# A helical minibinder against shikimate kinase

The target is a shikimate kinase from Geovibrionaceae: MKNIYLIGFMGTGKSSVGRLLAEDLGASYVDTDQMVIEKTGREITNIFEEDSEEDFRRLETEVLSEVVDKENLVVSTGGGIVVTMGNLEAMRQTGFVVTLIADANTILERISSDETCRPLLEVEEPFEEIKRLLFERASFYINAHHIVDTSDITPREAADCILEKLKEYNG

The starting design is a 76-residue minibinder: QRQRRRRRRRRRRRYYEDIYAALEAWARFLRAVQRVRERSDDDDDDADEIIQDKLREFKIRMRRLFASVERDLRRQ

Modelled complex:
């Protein structure tokens, strides 16, 4: 079976929806950020602080290349994976790409409660990072096969929606 | 030292409000794209043009939303 790739801004529910999809399909669930952590033995925040975002993006692309060579995966991706040249196309060529969106309240509540997502709460970088993310990613996130709004539905309901669209995609 | 902490908290609060507005604009934009695609068949010329117009509107709105904050950051 072709892979399913979940893309989207942080706090949109990629991990919870992805795990449900993998269970429903009898597929393996992988998270590209977790794959980087396992590959390096380092947390994402430490890679950013000690090395650079560019170093993280290189590692991110390396783990994506491992994923696209496989099948029967549900892949939760880091929010920025789409900006590296070639990554979105590689995902589209090897599977079904779904963008998850959520309203501002939902995203901010999830970011506030998840310590690994809290870089947006640091004052020194948040404005430039948010501006860059929103401007850079707008054209990429519209280039998925499907967009799912997770704001007012449960992860179970979002997963069910994706399963129905996957049946249409597969024909 | 206490005054510096108050100024940092107020600046962070303004950025939080700006982030909230940016995320709202982002969500509204992508919902609008989704609605256009749900109405579209393989007759995509009009849909693609509408989607590009919405992307353009989103970028204009984002530029206006952050113009004064960007100016302040660049003057440092």

The site runs from a nonpolar helical patch around the target's Leu108 and Phe127, past Phe135 and Ile142, to strands bearing Ile101, Ile147 and Asp149. The binder lays its first helix along this surface, with the second alongside. Phe9 and all residues numbered above 76 belong to the target, and the others named here belong to the binder.

All structures and binding outcomes here come from computation, not experiment. Each mutant is made from, and compared with, the best design so far, called the parent.

## Helix 2 and the surface around Phe135

Met62→Lys replaces a helix 2 side chain that rests against the target's Leu134 and Phe135. The mutant's predicted affinity comes out behind the parent's. No reliable complex emerges, but a charged amine is plausibly a poor partner for these nonpolar residues.

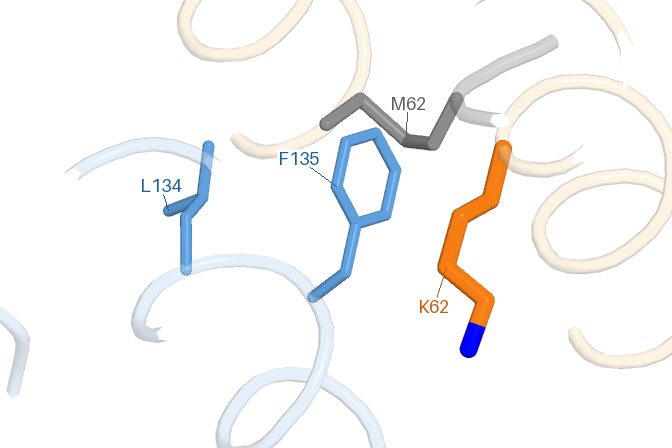
Met62→Lys with target Leu134 and Phe135; in close-ups the old side chain is gray, the new one orange and the target's residues blue. Throughout, dashed lines are the polar contacts of just the one model drawn; some don't hold up in repeat predictions, and the text doesn't count them.

Gln34→Ser + Phe58→Val + Lys59→Met + Met62→Ile alters both helices. Gln34 hydrogen-bonds to the Ile147 backbone, Phe58 contacts Ala138, Lys59 grazes Phe135, and Met62 meets Leu134 and Phe135. The combination is predicted to reduce affinity. Its placement is uncertain and no change is isolated, though the shorter serine and valine may fail to reach their partners.

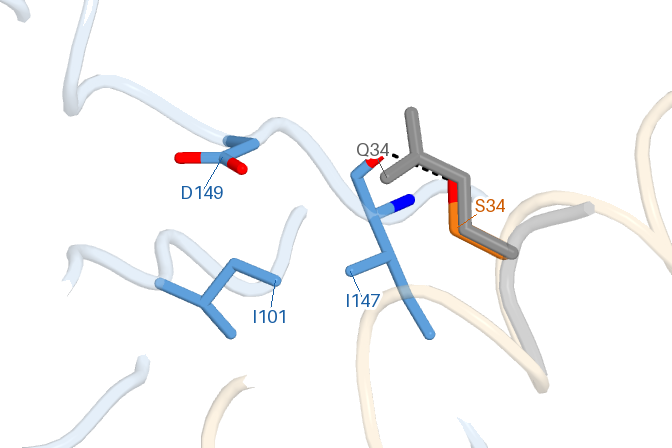
Gln34→Ser with target Ile101, Ile147 and Asp149.

## Helix 1 over Phe127 and Ala104

Tyr15→Ser removes a ring that lies against the target's Phe127. Relative to the parent, the change seems in the model to favor complex formation, and it is carried forward. Serine only brushes Phe127, but Tyr16 now meets that ring, Ile19 reaches Leu108 and Ala22 reaches Lys131. Tyr20 loses Leu108 and Leu23 loses Phe9. Removing bulk may let the helix settle differently, so that neighbors take over the contact.

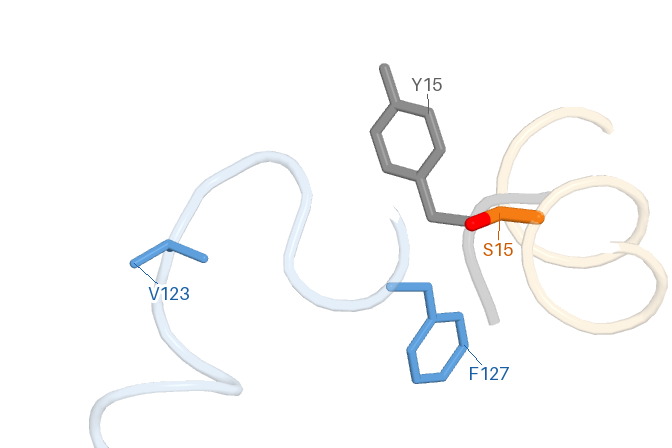
Tyr15→Ser with target Val123 and Phe127.

Ile19→Thr + Tyr20→Trp + Leu23→Ser + Phe29→Asp spans much of helix 1. Ile19 touches Leu108, Phe127, Ile130 and Lys131, while Tyr20 touches Ala104. Leu23 sits among Ala104, Ile107, Leu108 and Leu134, and Phe29 meets Ile142. With these changes, the binder is expected to bind far worse. No dependable pose results. Polar groups at 19, 23 and 29 probably suit their greasy surroundings poorly, although the blame cannot be divided.

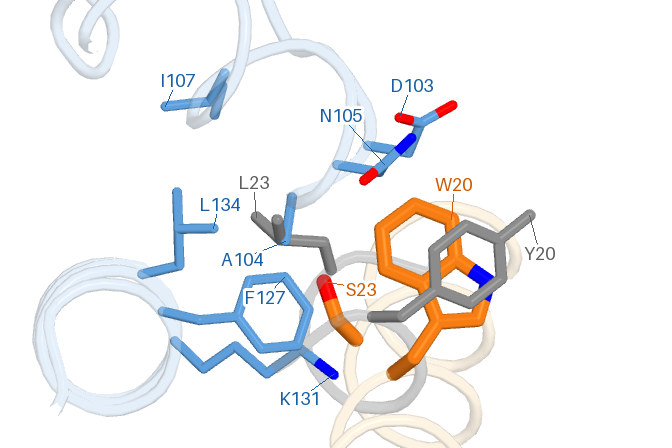
Tyr20→Trp + Leu23→Ser with target Ala104, Asn105, Ile107 and surrounding residues.

Tyr20→Ser shortens a side chain that covers the target's Ala104. The mutant likely ranks below the parent in predicted binding. Serine merely skims Ala104, Asn105 and Leu108, and Glu24 loses Ala104, while Leu23 regains Phe9. Position 20 apparently needs length to engage this helix.

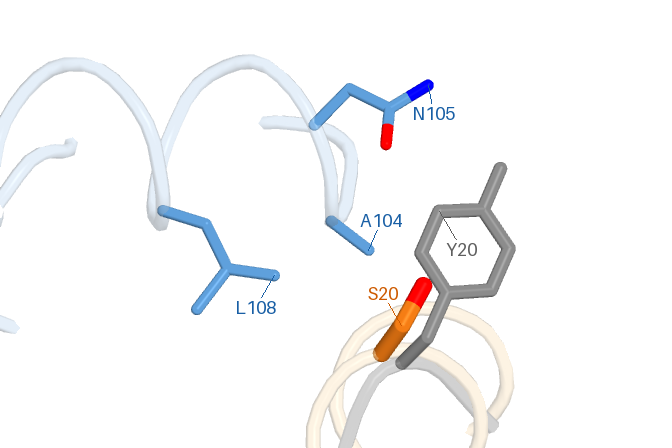
Tyr20→Ser with target Ala104, Asn105 and Leu108.

## From Asp149 to Lys131

Arg31→Lys keeps the charge of a residue that forms a salt bridge with the target's Asp149. Its computed affinity falls short of the parent's. Lysine lies against Ile101 and Asp149 without making the bridge, and contacts shift farther along the helix, where Tyr16 loses Phe127 and Asp18 gains it. Arginine's longer reach and broad guanidinium group probably pair with this carboxylate in a way that charge alone cannot.

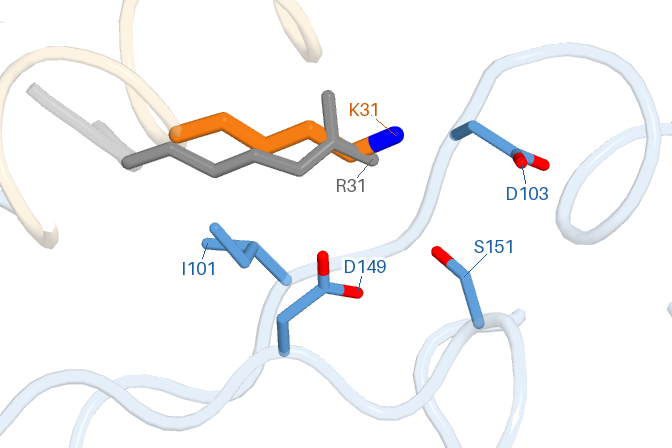
Arg31→Lys with target Ile101, Asp103, Asp149 and Ser151.

Tyr16→Leu + Ile19→His + Ala22→Pro + Glu24→Val affects successive turns of helix 1. Tyr16 and Ile19 share Leu108 and Phe127, Ala22 touches Lys131, and Glu24 hydrogen-bonds to the Ala104 backbone. The set is predicted to reduce affinity sharply. The complex cannot be modelled with confidence. Proline may disrupt the helix, histidine brings polarity to a nonpolar patch, and valine cannot make a side-chain hydrogen bond, so any of these could contribute.

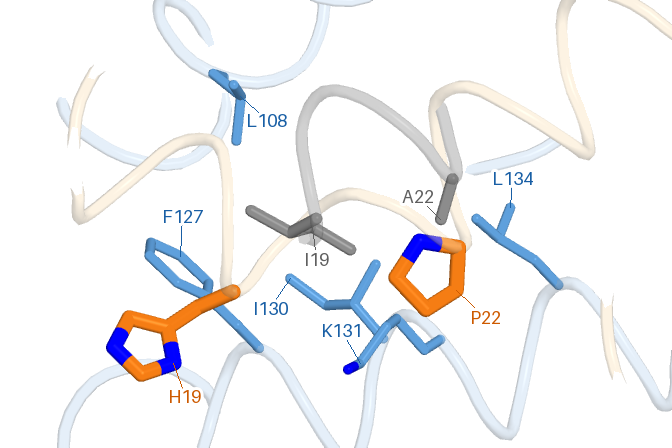
Ile19→His + Ala22→Pro, laid onto the earlier design's pose, with target Leu108, Phe127, Ile130, Lys131 and Leu134.

Ala22→Met enlarges the small residue facing the target's Lys131. The change seems to leave predicted complex formation essentially unaffected, and the parent stays. Methionine reaches Phe127 and Ile130 as well as Lys131. Neighbors gain some contacts, but Tyr16 loses Phe127, Ile19 loses Leu108 and Leu23 loses Leu134. There appears to be room here, with gains and losses roughly cancelling.

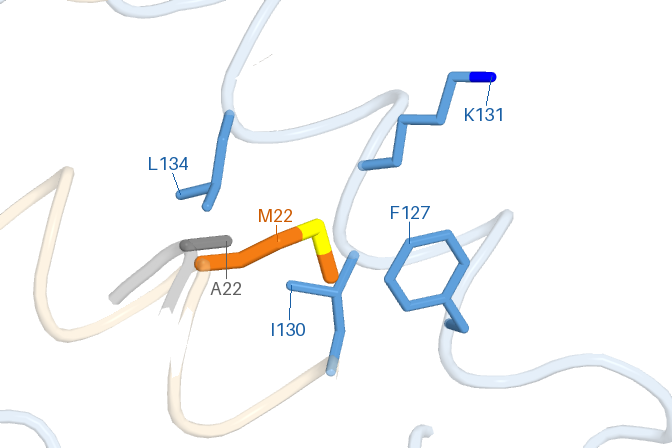
Ala22→Met with target Phe127, Ile130, Lys131 and Leu134.

Ile19→Glu + Arg31→His + Gln34→Met + Gln52→Trp reaches both ends of the site. Ile19 occupies the Phe127 patch, Arg31 pairs with Asp149, Gln34 hydrogen-bonds to His146 and the Ile147 backbone, and Gln52 grazes Ile142. The mutant is expected to bind far worse. Its arrangement is unresolved, but a carboxylate in the nonpolar patch and the removal of polar partners at the other end are both plausible costs.

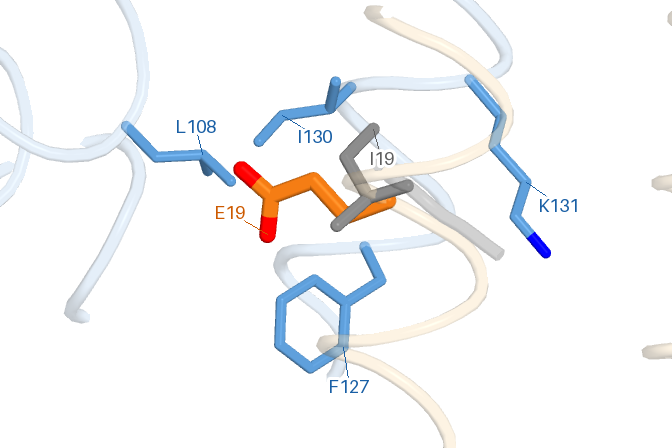
Ile19→Glu with target Leu108, Phe127, Ile130 and Lys131.

## The strands and the flanks of helix 1

Leu30→Met alters a side chain nestled against the target's Ile101, Tyr141 and Ile147. The mutant ranks above the parent in predicted binding and becomes the new parent. Methionine keeps those partners and adds Ile142, although Gln34 loses its hydrogen bond to His146. A longer, flexible, unbranched chain probably fits this hollow between strands and helix more fully.

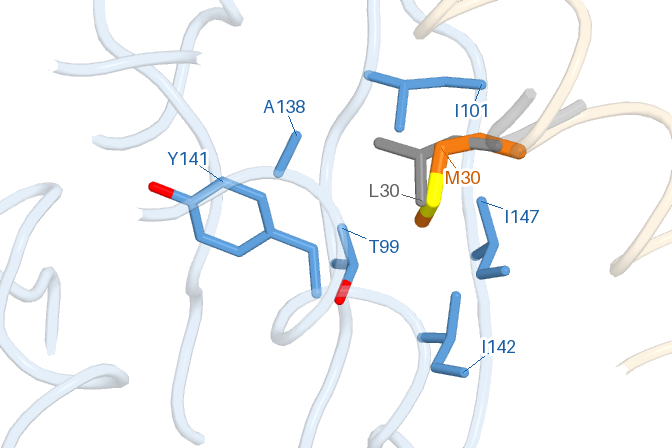
Leu30→Met with target Ile101, Tyr141, Ile142, Ile147 and nearby residues.

Arg31→Met + Arg37→Tyr + Leu55→Val + Phe66→Tyr replaces the binder's partners for Asp149, the Ile142 backbone, Ser139 and Lys131, respectively. Predicted affinity comes out far behind the parent's. No trustworthy pose is found. Methionine cannot form the salt bridge, a likely cost given Arg31→Lys, though the other changes may add to it.

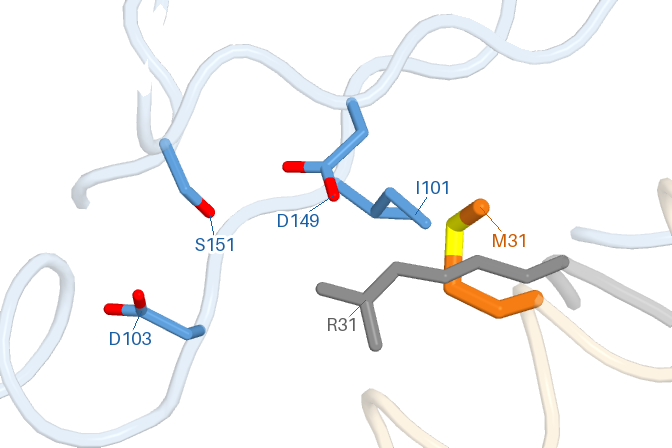
Arg31→Met with target Ile101, Asp103, Asp149 and Ser151.

Arg11→Ala + Tyr20→Asp + Glu24→Val + Phe29→Pro lies wholly in helix 1. Arg11 forms a salt bridge with Glu125, Tyr20 covers Ala104, Asn105 and Leu108, Glu24 bonds to the Ala104 backbone, and Phe29 touches Ile142. These changes are predicted to weaken binding greatly. The model offers no firm placement. Lost polar bonds, a short residue at 20 and a mid-helix proline are all possible causes.

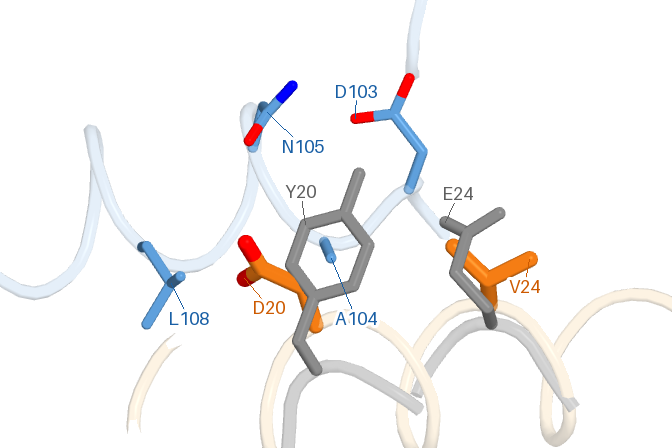
Tyr20→Asp + Glu24→Val with target Asp103, Ala104, Asn105 and Leu108.

## Aromatic contacts along helix 1

Tyr16→Met exchanges a ring that contacts the target's Leu108 and Phe127. In the model, this seems to disfavor complex formation. Methionine makes only a glancing contact with Leu108, suggesting that a slender chain cannot replace the ring's broad surface.

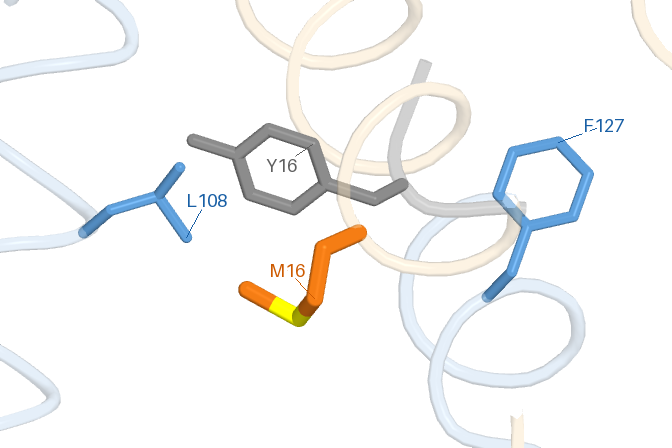
Tyr16→Met with target Leu108 and Phe127.

Arg12→His changes a residue with no persistent target contact. The mutant is expected to bind about equally well and is not kept. Histidine does reach Phe127, but this peripheral contact evidently adds little.

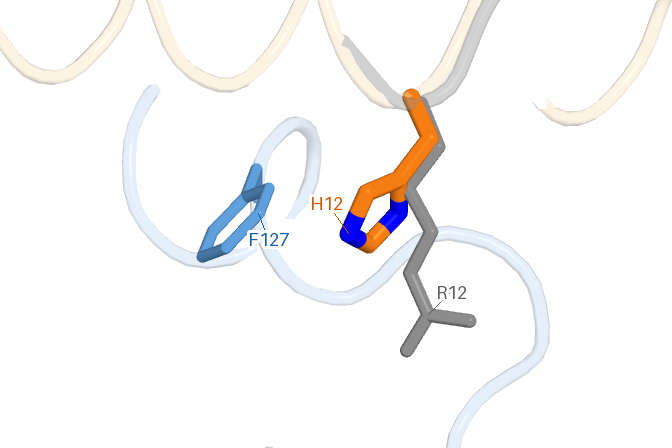
Arg12→His with target Phe127.

Trp26→His shrinks a ring that touches the target's Phe9, Ile101, Ile107, Leu134, Ala138 and Tyr141. The mutant likely ranks alongside the parent in predicted binding, and tryptophan stays. Histidine retains only Leu134. The contacts do not explain why so large a loss is tolerated.

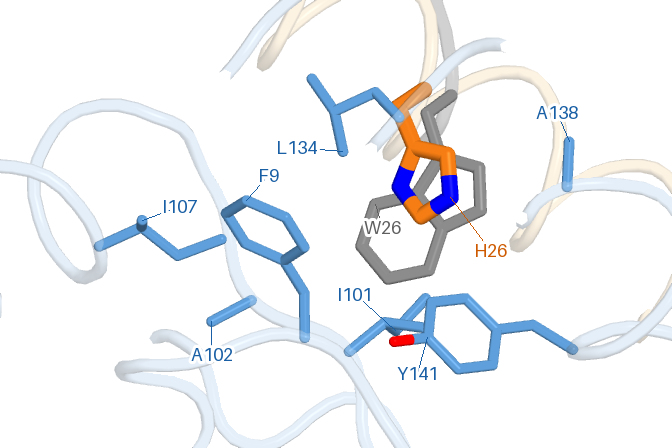
Trp26→His with target Phe9, Ile101, Ile107, Leu134, Ala138 and Tyr141.

## The rim of the interface

Tyr20→Arg + Ala22→Val + Arg37→Lys + Lys59→Arg works around the edge of the site. Tyr20 covers Ala104, Asn105 and Leu108, Ala22 grazes Leu134, Arg37 bonds to the Ile142 backbone, and Lys59 has no lasting partner. Predicted affinity comes out ahead of the parent's, and the whole set is kept.

Arg20 hydrogen-bonds to Asn105 while still touching Leu108, and Val22 meets Phe127 and Lys131. Lys37 bonds to the backbones of Ile142 and Ala144 and touches Ile147. Arg59 lies against Phe135 and bonds to its backbone, while Leu55 gains Ile142. Long basic side chains may suit the rim because their stems cover nonpolar surface while their tips donate hydrogen bonds, but no single change can be credited.

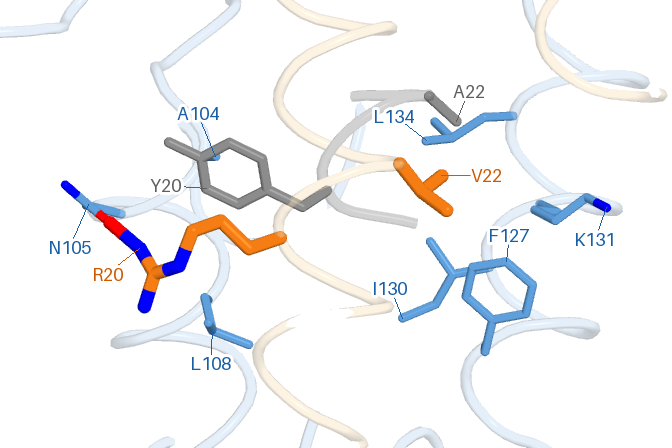
Tyr20→Arg + Ala22→Val with target Asn105, Leu108, Phe127, Lys131 and surrounding residues.

## What the site asks of a binder

The best design carries Tyr15→Ser + Tyr20→Arg + Ala22→Val + Leu30→Met + Arg37→Lys + Lys59→Arg. It is predicted to bind far better than the starting design, through a confidently modelled interface.

Its sequence is: QRQRRRRRRRRRRRSYEDIRAVLEAWARFMRAVQRVKERSDDDDDDADEIIQDKLREFRIRMRRLFASVERDLRRQ

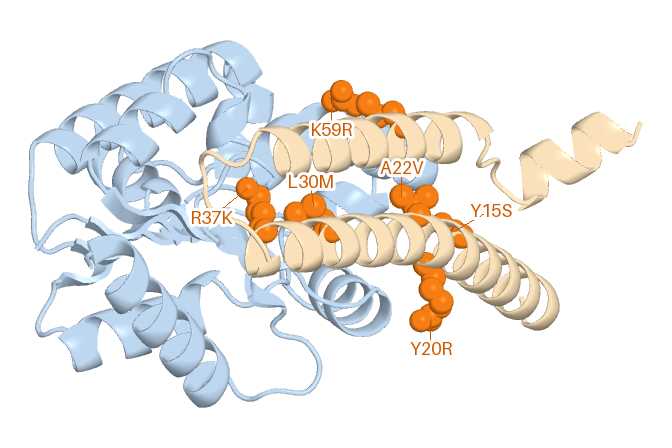
The whole final complex, with the target pale blue, the binder pale orange and side chains that differ from the start as orange spheres.

The predictions favor a nonpolar stripe along helix 1. The binder's Ile19 and Leu23 cover the target's Leu108 region, Phe29 meets Ile142, and a flexible methionine at 30 fills the hollow by Ile101 and Ile147. Near Phe127, they favor a small residue at 15 and a ring at 16, while position 22 accepts alanine, valine or methionine. Trp26 is central, yet histidine is tolerated there. On helix 2, methionine is preferred to lysine at 62.

Around this stripe, the favored design uses long hydrogen-bond donors. Arginine at 31 pairs with the target's Asp149, Arg20 reaches Asn105, and Gln34, Lys37 and Arg59 engage the target's backbone. Of these, the support for Arg31 is the most direct.

The predictions argue against shortening position 20 to serine, trading Tyr16 for methionine, or replacing Arg31 even with lysine. They also caution against polar or charged residues at 19, 23 and 29 and prolines in helix 1, although that evidence comes only from combined changes.